# Design review: a nanobody against dephospho-CoA kinase

The target is dephospho-CoA kinase from Treponema.

Target sequence: MILCVTGPMAAGKNAVCRILEERGFIALDADRQVHGAIEKAAPEIIKTFSKEANAQNITLTDKNERINRRELGRLLFTSKDLLAKQERIVYPVIIEETKRFIQKQQEQKKEADIILNATVLYKTPELLRLCKYIIYVDAPKITRIVRALKRDRMPLRQILSRFATQKGLFSEYKKTGVPIIKITNAGSEKKLKSAIKSLSILQ

Starting nanobody, numbered sequentially along the chain: QVQLQESGGGLVQAGGSLRLSCAVSGISVDFASMYWYRQAPGKQRELVAIIGLFGTLIYADSAKGRFTISRDNTKNTVYLQMDNLKPEDTAVYYCNAYADYKDYWGQGTQVTVSS

In silico complex, binder last:
Amino acid sequence: MILCVTGPMAAGKNAVCRILEERGFIALDADRQVHGAIEKAAPEIIKTFSKEANAQNITLTDKNERINRRELGRLLFTSKDLLAKQERIVYPVIIEETKRFIQKQQEQKKEADIILNATVLYKTPELLRLCKYIIYVDAPKITRIVRALKRDRMPLRQILSRFATQKGLFSEYKKTGVPIIKITNAGSEKKLKSAIKSLSILQ
Amino acid sequence: QVQLQESGGGLVQAGGSLRLSCAVSGISVDFASMYWYRQAPGKQRELVAIIGLFGTLIYADSAKGRFTISRDNTKNTVYLQMDNLKPEDTAVYYCNAYADYKDYWGQGTQVTVSS
Repeated sequence: MILCVTGPMAAGKNAVCRILEERGFIALDADRQVHGAIEKAAPEIIKTFSKEANAQNITLTDKNERINRRELGRLLFTSKDLLAKQERIVYPVIIEETKRFIQKQQEQKKEADIILNATVLYKTPELLRLCKYIIYVDAPKITRIVRALKRDRMPLRQILSRFATQKGLFSEYKKTGVPIIKITNAGSEKKLKSAIKSLSILQ
Repeated sequence: QVQLQESGGGLVQAGGSLRLSCAVSGISVDFASMYWYRQAPGKQRELVAIIGLFGTLIYADSAKGRFTISRDNTKNTVYLQMDNLKPEDTAVYYCNAYADYKDYWGQGTQVTVSS
């Protein structure tokens, strides 16, 4: 079966994925893979955005003629329309390559158990429809702040900015109609393991 | 640029041991799941072992109890320890990763087990 594992920053998605991996699931961290999608789509990105980038004095490529993601981000931040264009270019690549990953696992095991570990999988409905369930990992806001400060050594200003960006994340997943299982990761790893082990979907 | 380079293959007598290495560059070895495959002459490439994204070890039935996959983050290297080798283990062994939405393969290392 294919699961979407998602949740806000510092909620503990990776801990849930590790526990599921121990039960025979194979995980793809889709958030880490986005660089590859941008690289594959680079010619179309450059073609689509060069005129607007030049008008704003933004250089889309670095010294190796690869997409400069920071500069692309600066351009896309200025316009919802530009962001929508970029998404129409990049999401087809993400969909195709994620399906190849799924096929790779299914060729090795007939009913492969797969995790798609992603923050914004709701933006690719075609992939989300392949998932039998969404595992939404959450934790109290104060717990998440402490984790981000201590483990990620992230400045508090950046933490609060990312929390604001992720406001309504659960709501976006509810709109998809895929069944959601909410897991609160506020306690020990032992308690988290017990909660996951008791899930009826894993029986 | 991601590159995988296998080493440690060779000729060994049945019952012997070999340790294969996969040197990884361009990504960390814990960035994605890492795979060992093998292909014997005239046969299809088959899975041997996986080290999962979070460190879980998964083995094909032919490898269970004899082979051990591991990784060393300091050396950015994946290993396949092969013990109690049999002539049926004779194959080219390939390191593989799916990273940055690309399927990366090494060139392979030959393992030959004599009877």

All structures and effects described here are a model's predictions, plausible but untested by experiment.

## Step 1: F54E

Binder F54, in CDR2, rests against target helix residues N14, C17, R18 and E21, and its backbone hydrogen-bonds to E21. Replacing it with glutamate decreases predicted affinity sharply. The model no longer places the binder reliably, probably because a broad ring gives way to a negative charge beside the acidic E21.

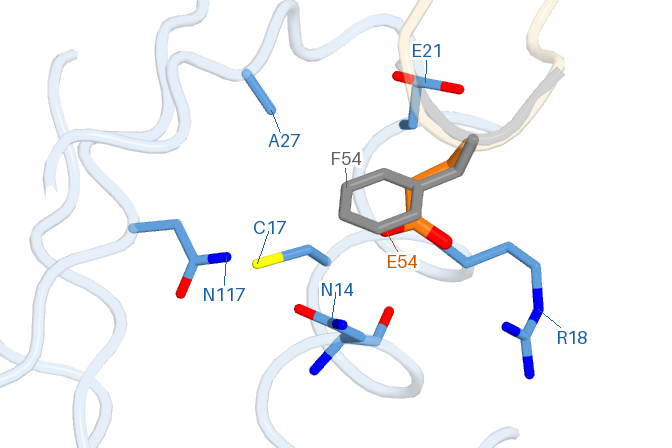
F54E overlaid on the parent's pose near target N14, C17, R18 and E21, with the old side chain gray, the new one orange and target residues blue. In every panel, a dashed line is a polar contact in that particular model; only those that persist from model to model count as bonds in the text.

## Step 2: G52Y/F54R

This step puts tyrosine at CDR2 residue G52, which only grazes target E21, and arginine in place of the F54 ring on the target helix. Predicted affinity falls steeply, and no dependable pose emerges. Arginine could in principle pair with E21, but lost ring packing or crowding at position 52 may outweigh that.

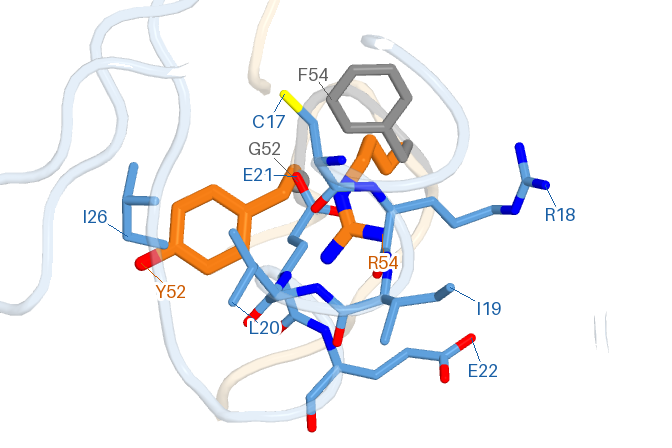
G52Y/F54R on the parent's pose, near target C17, R18, E21 and I26.

## Step 3: G55T

G55 in CDR2 hydrogen-bonds to target E21 through its backbone. With threonine here, there is a large decrease in predicted affinity, and the binding mode becomes uncertain. Glycine allows backbone angles that a branched residue resists, and the loop may need them to face E21.

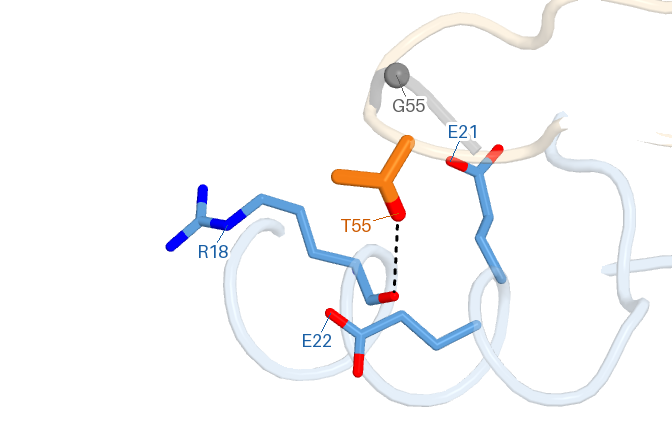
G55T beside target R18, E21 and E22.

## Step 4: L53K

Lysine replaces L53, another CDR2 residue whose backbone bonds to target E21. Predicted affinity is essentially unchanged, and the parent is kept.

K53 preserves the bond and lies against target D29, while binder T56 gains a hydrogen bond to the E21 backbone. The lysine also approaches the positive target R32, so attraction and repulsion may cancel.

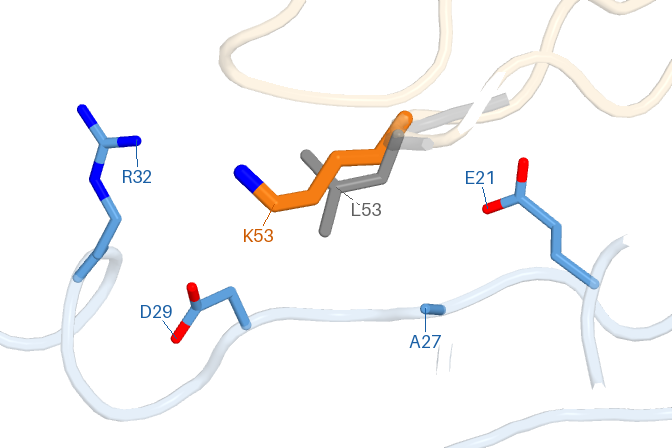
L53K with target E21, A27, D29 and R32.

## Step 5: L53D/F54V

Binder L53 and F54 both bond to target E21 through the backbone, and F54 also covers the helix around it. Changing them to aspartate and valine greatly decreases predicted affinity and leaves the complex poorly defined. Valine may be too short to reach the helix and aspartate may repel E21, but their effects cannot be separated.

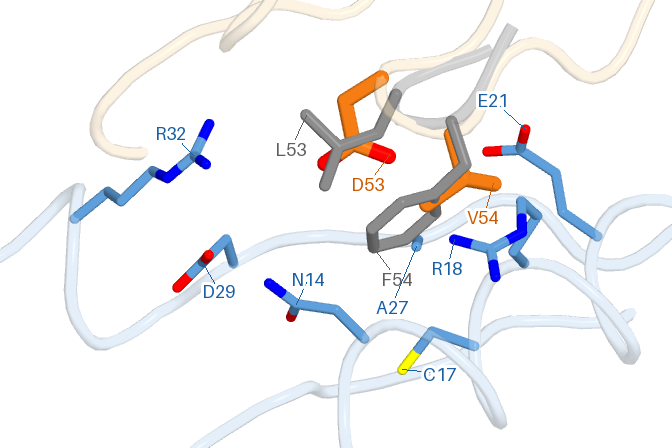
L53D/F54V on the parent's pose, near target C17, R18, E21, D29 and R32.

## Step 6: G52N

Binder G52, in marginal contact with target E21, becomes asparagine. Predicted affinity drops far below the parent's, with no reliable placement. So faint a contact does not explain the loss; the loop may simply lack room for a side chain here.

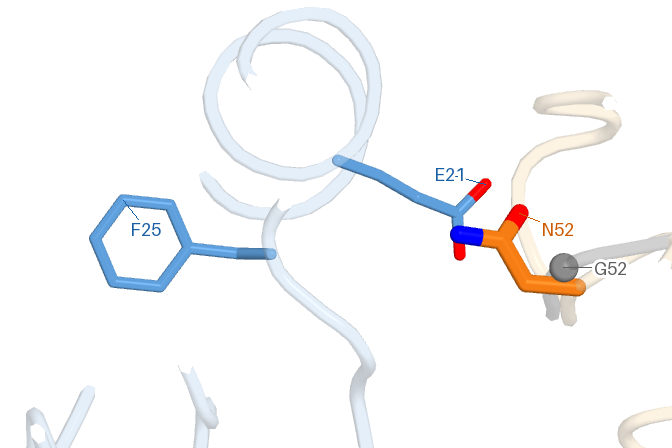
G52N on the parent's pose, beside target E21 and F25.

## Step 7: Y35S

Y35 in CDR1 lies against target K104 and hydrogen-bonds to Q105. Serine in its place brings a steep decrease in predicted affinity, and the model cannot settle on a pose. Serine keeps a hydroxyl, but probably cannot reach Q105 and has no ring to support the K104 side chain.

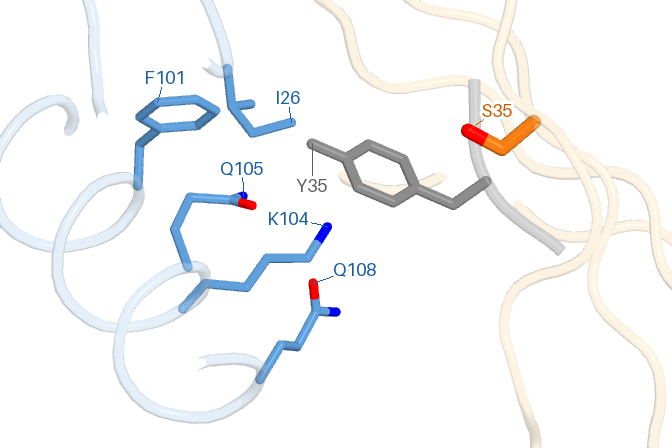
Y35S facing target F101, K104, Q105 and Q108.

## Step 8: D30P/Y98W

Proline replaces CDR1 residue D30, which brushes target R32. Tryptophan replaces CDR3 residue Y98, which contacts target L28 and F101 and hydrogen-bonds to the backbone of E97. Predicted affinity increases, and this design becomes the parent.

W98 spreads across target R100, F101 and K104, and binder Y101 now reaches target L28. P30 makes no lasting contact. The larger ring plausibly covers more nonpolar surface, though proline could also help by stiffening CDR1, and this step cannot assign the credit.

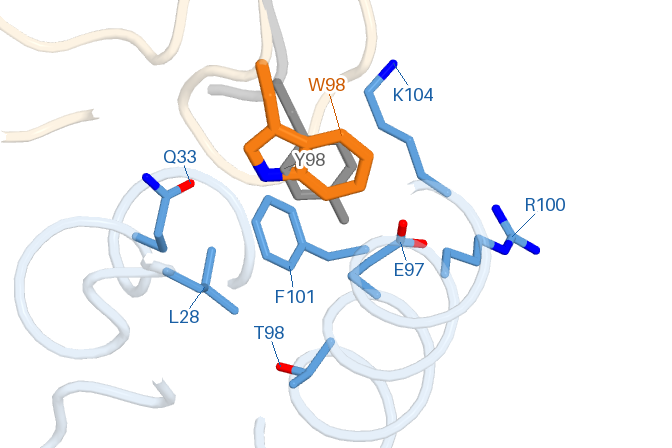
Y98W among target L28, E97, R100, F101 and K104.

## Step 9: F31I/Y101F

F31 in CDR1 leans on target R32. Y101 in CDR3 sits among target L28, Q33, A37, I94 and E97, with a backbone hydrogen bond to Q33 and a side-chain one to T98. When they become isoleucine and phenylalanine, predicted affinity decreases sharply.

I31 loses steady contact with the target, while F101 keeps the packing and backbone bond but cannot bond to T98. Either loss, or both, could be responsible.

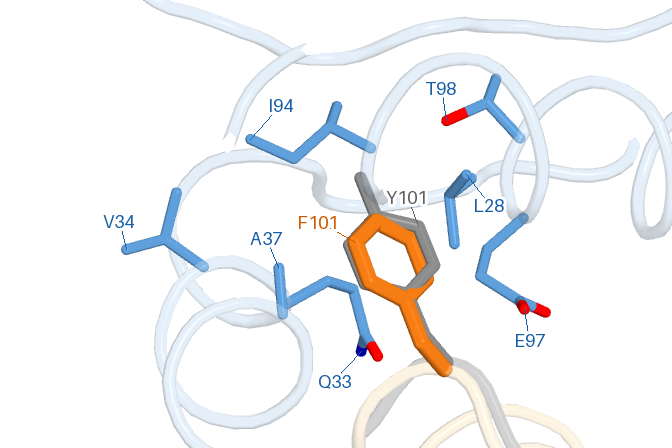
Y101F among target L28, Q33, A37, I94, E97 and T98.

## Step 10: Y101P

Proline replaces binder Y101, whose ring spans the target helices carrying Q33 and E97. The result is a large decrease in predicted affinity. P101 retains only a glancing contact with target E97. Proline probably leaves the ring's site empty, and it also restricts the backbone and removes its amide hydrogen.

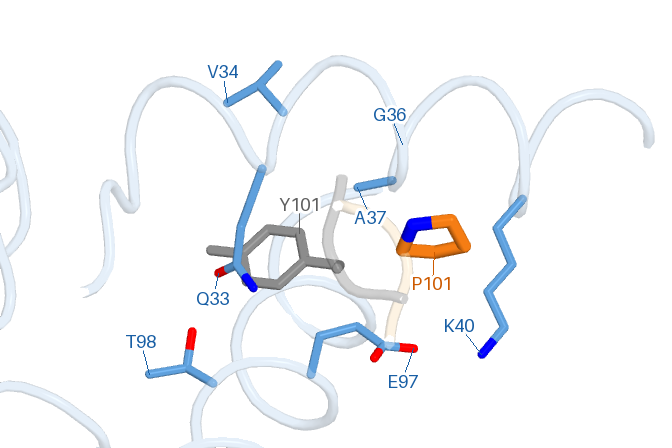
Y101P near target Q33, A37, E97 and T98.

## Step 11: K102R

CDR3 residue K102, which lies against target K40, becomes arginine. Predicted affinity rises, and the replacement joins D30P/Y98W in the parent.

R102 still rests on K40, with the positive charges close together, so these contacts do not explain the gain. In this design binder Y101 bonds to K40 through its backbone and no longer bonds to target T98, suggesting that the T98 bond is dispensable.

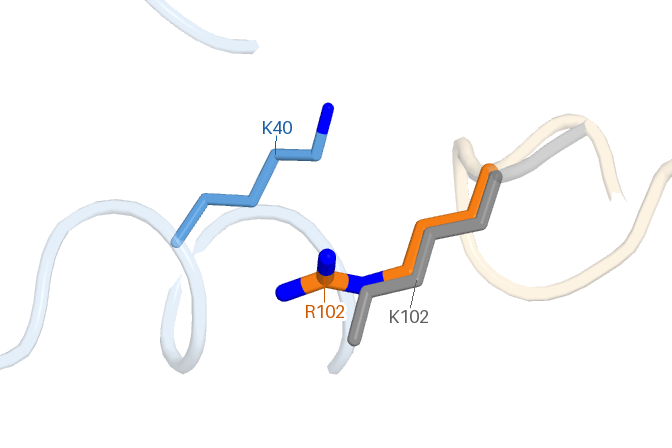
K102R beside target K40.

## Step 12: Y35R

Arginine takes the place of binder Y35, the partner of target K104 and Q105. Predicted affinity decreases greatly, and the binder's position becomes uncertain. A positive charge next to K104 is probably unwelcome, although the similar result with serine points to the missing tyrosine as a shared cause.

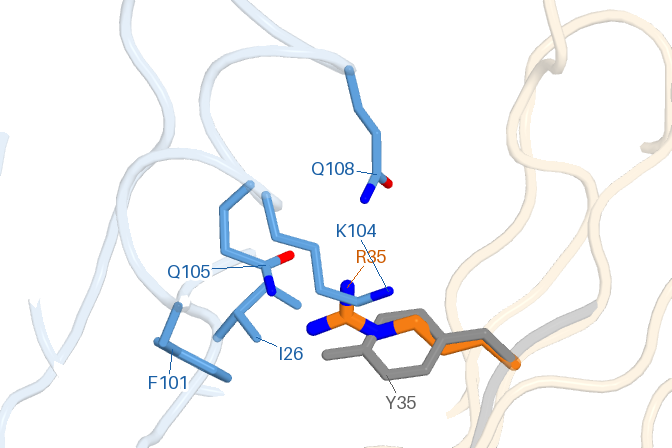
Y35R on the parent's pose, facing target F101, K104, Q105 and Q108.

## Step 13: F54L

Binder F54, which in this parent touches target A27 as well as N14, C17, R18 and E21, becomes leucine. A steep fall in predicted affinity follows, without a convincing pose. Leucine is also hydrophobic, so the site appears to need the size or flat shape of the ring.

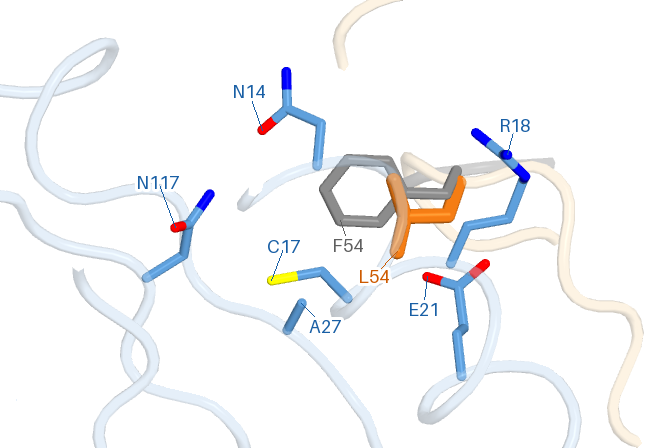
F54L on the parent's pose, near target N14, C17, R18, E21 and A27.

## Step 14: W98E/Y101R

Binder W98 covers target R100, F101 and K104 and here hydrogen-bonds to Q33. Binder Y101 fills the site lined by target L28, Q33, A37, I94 and E97. With glutamate and arginine in their places, predicted affinity drops sharply and no clear binding mode remains. Opposite charges are available nearby for both, but apparently cannot make up for the aromatic packing.

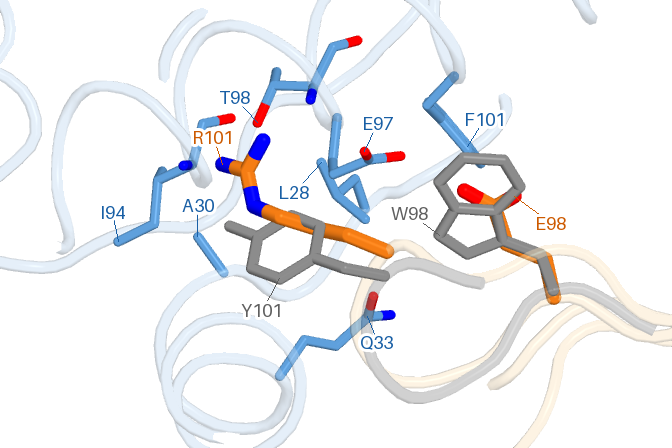
W98E/Y101R on the parent's pose, among target L28, Q33, I94, E97 and F101.

## Step 15: W98L/Y101S

The same CDR3 rings, W98 on target F101 and Y101 between target Q33 and E97, become leucine and serine. Predicted affinity decreases by a wide margin, and the model finds no trustworthy pose. Neither replacement adds charge, so lost ring surface is a likely cause common to this step and the previous one.

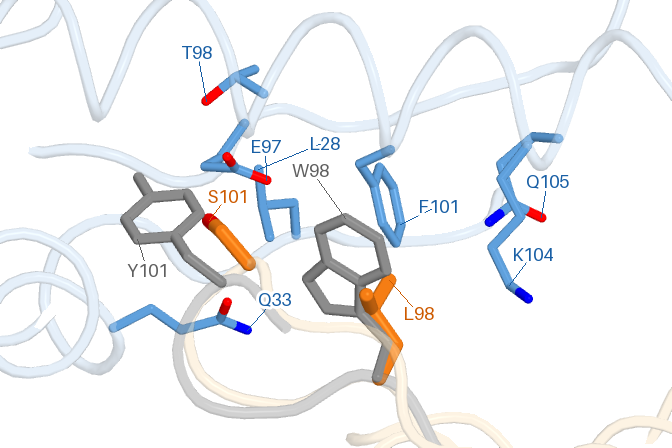
W98L/Y101S on the parent's pose, among target L28, Q33, E97, F101 and K104.

## Step 16: W98Y

Binder W98, in contact with target Q33, R100, F101 and K104, returns to tyrosine while P30 and R102 stay. Predicted affinity decreases, though less than in the previous step.

Y98 touches only F101 of the target, and added packing of binder Y101 on target T98 does not compensate. This isolates position 98 and supports a contribution from tryptophan in step 8, probably through its larger surface.

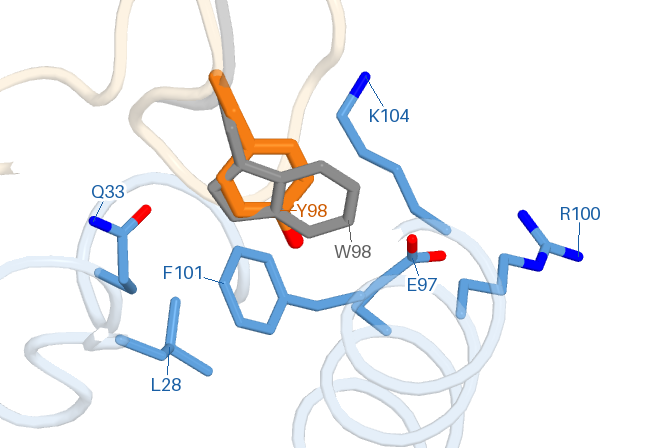
W98Y near target Q33, R100, F101 and K104.

## Step 17: F54E

The replacement from step 1 recurs in the current parent, where binder F54 covers target N14, C17, R18, E21 and A27. Predicted affinity again falls steeply, and the pose is unresolved. The gains elsewhere apparently cannot offset trading this ring for an acid beside E21.

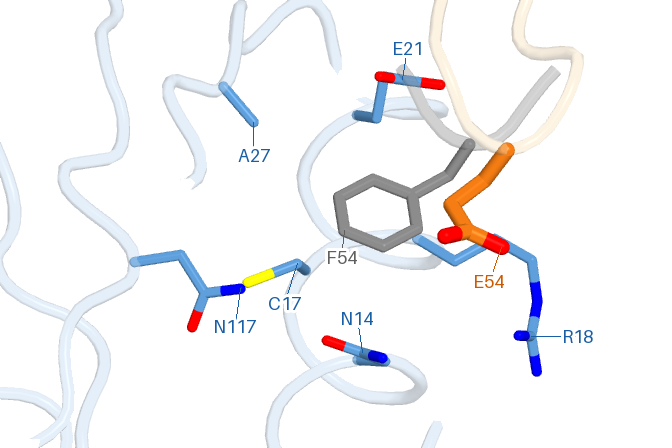
F54E on the parent's pose, near target N14, C17, R18, E21 and A27.

## Step 18: T56G

T56 in CDR2 touches target E21 and E22 and hydrogen-bonds to E21 through both backbone and side chain. Replacing it with glycine increases predicted affinity, and the change is kept.

G56 holds only the backbone bond. Binder I58 gains contact with target G24, while binder Y101 loses its backbone bond to target Q33. Glycine may let CDR2 settle more comfortably, but this mix of gains and losses gives no clear explanation.

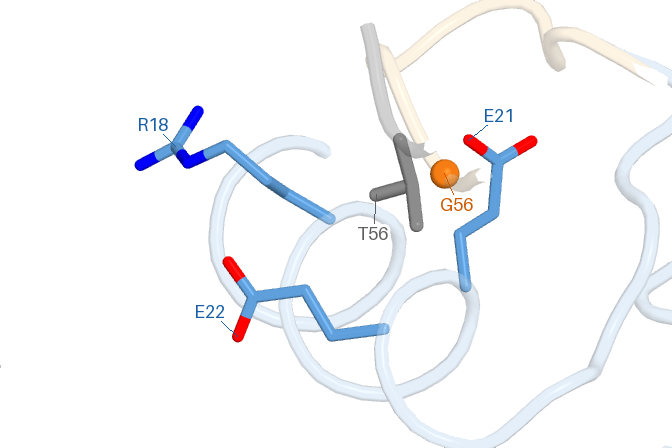
T56G beside target R18, E21 and E22.

## The resulting design

The best design carries D30P/T56G/Y98W/K102R, and its predicted affinity is far above that of the start. Its interface is modelled with confidence.

Final sequence: QVQLQESGGGLVQAGGSLRLSCAVSGISVPFASMYWYRQAPGKQRELVAIIGLFGGLIYADSAKGRFTISRDNTKNTVYLQMDNLKPEDTAVYYCNAWADYRDYWGQGTQVTVSS

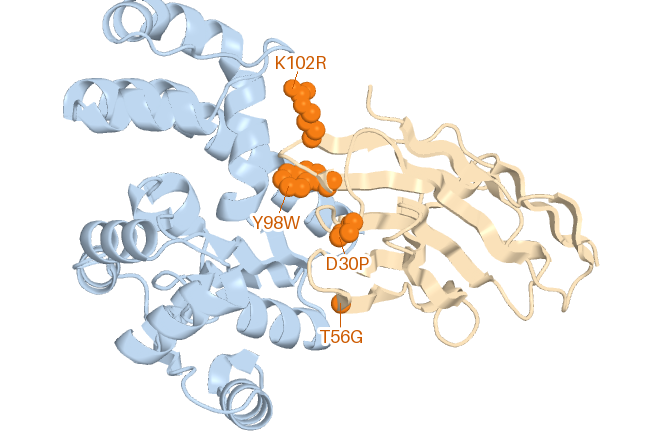
The whole final complex, with the target pale blue, the binder pale orange and the side chains that differ from the start as orange spheres.

## What this target wants from a binder

The predictions favor a CDR2 whose backbone, from position 53 to 56, hydrogen-bonds to target E21, with F54 laid against target N14, C17, R18 and A27. They favor glycine at binder positions 52, 55 and 56 over the alternatives tried, while position 53 accepts leucine or lysine.

In CDR3, they favor large aromatic side chains: tryptophan at 98 against target F101, its most consistent partner, and tyrosine at 101 among target L28, Q33, A37, I94 and E97. Arginine is preferred to lysine at 102, for unclear reasons. In CDR1, Y35 is favored against target K104 and Q105. F31 on target R32 is prudent to keep, though neither it nor P30 is tested alone.

Binder Y37 and L47 also meet target Q108, binder N96 and D103 engage target K104, and binder D100 meets target H35, but no step probes these positions.

The predictions argue against exchanging the interface rings for smaller or charged residues, even a hydrophobic leucine at 54, and against adding side chains at binder positions 52 and 55.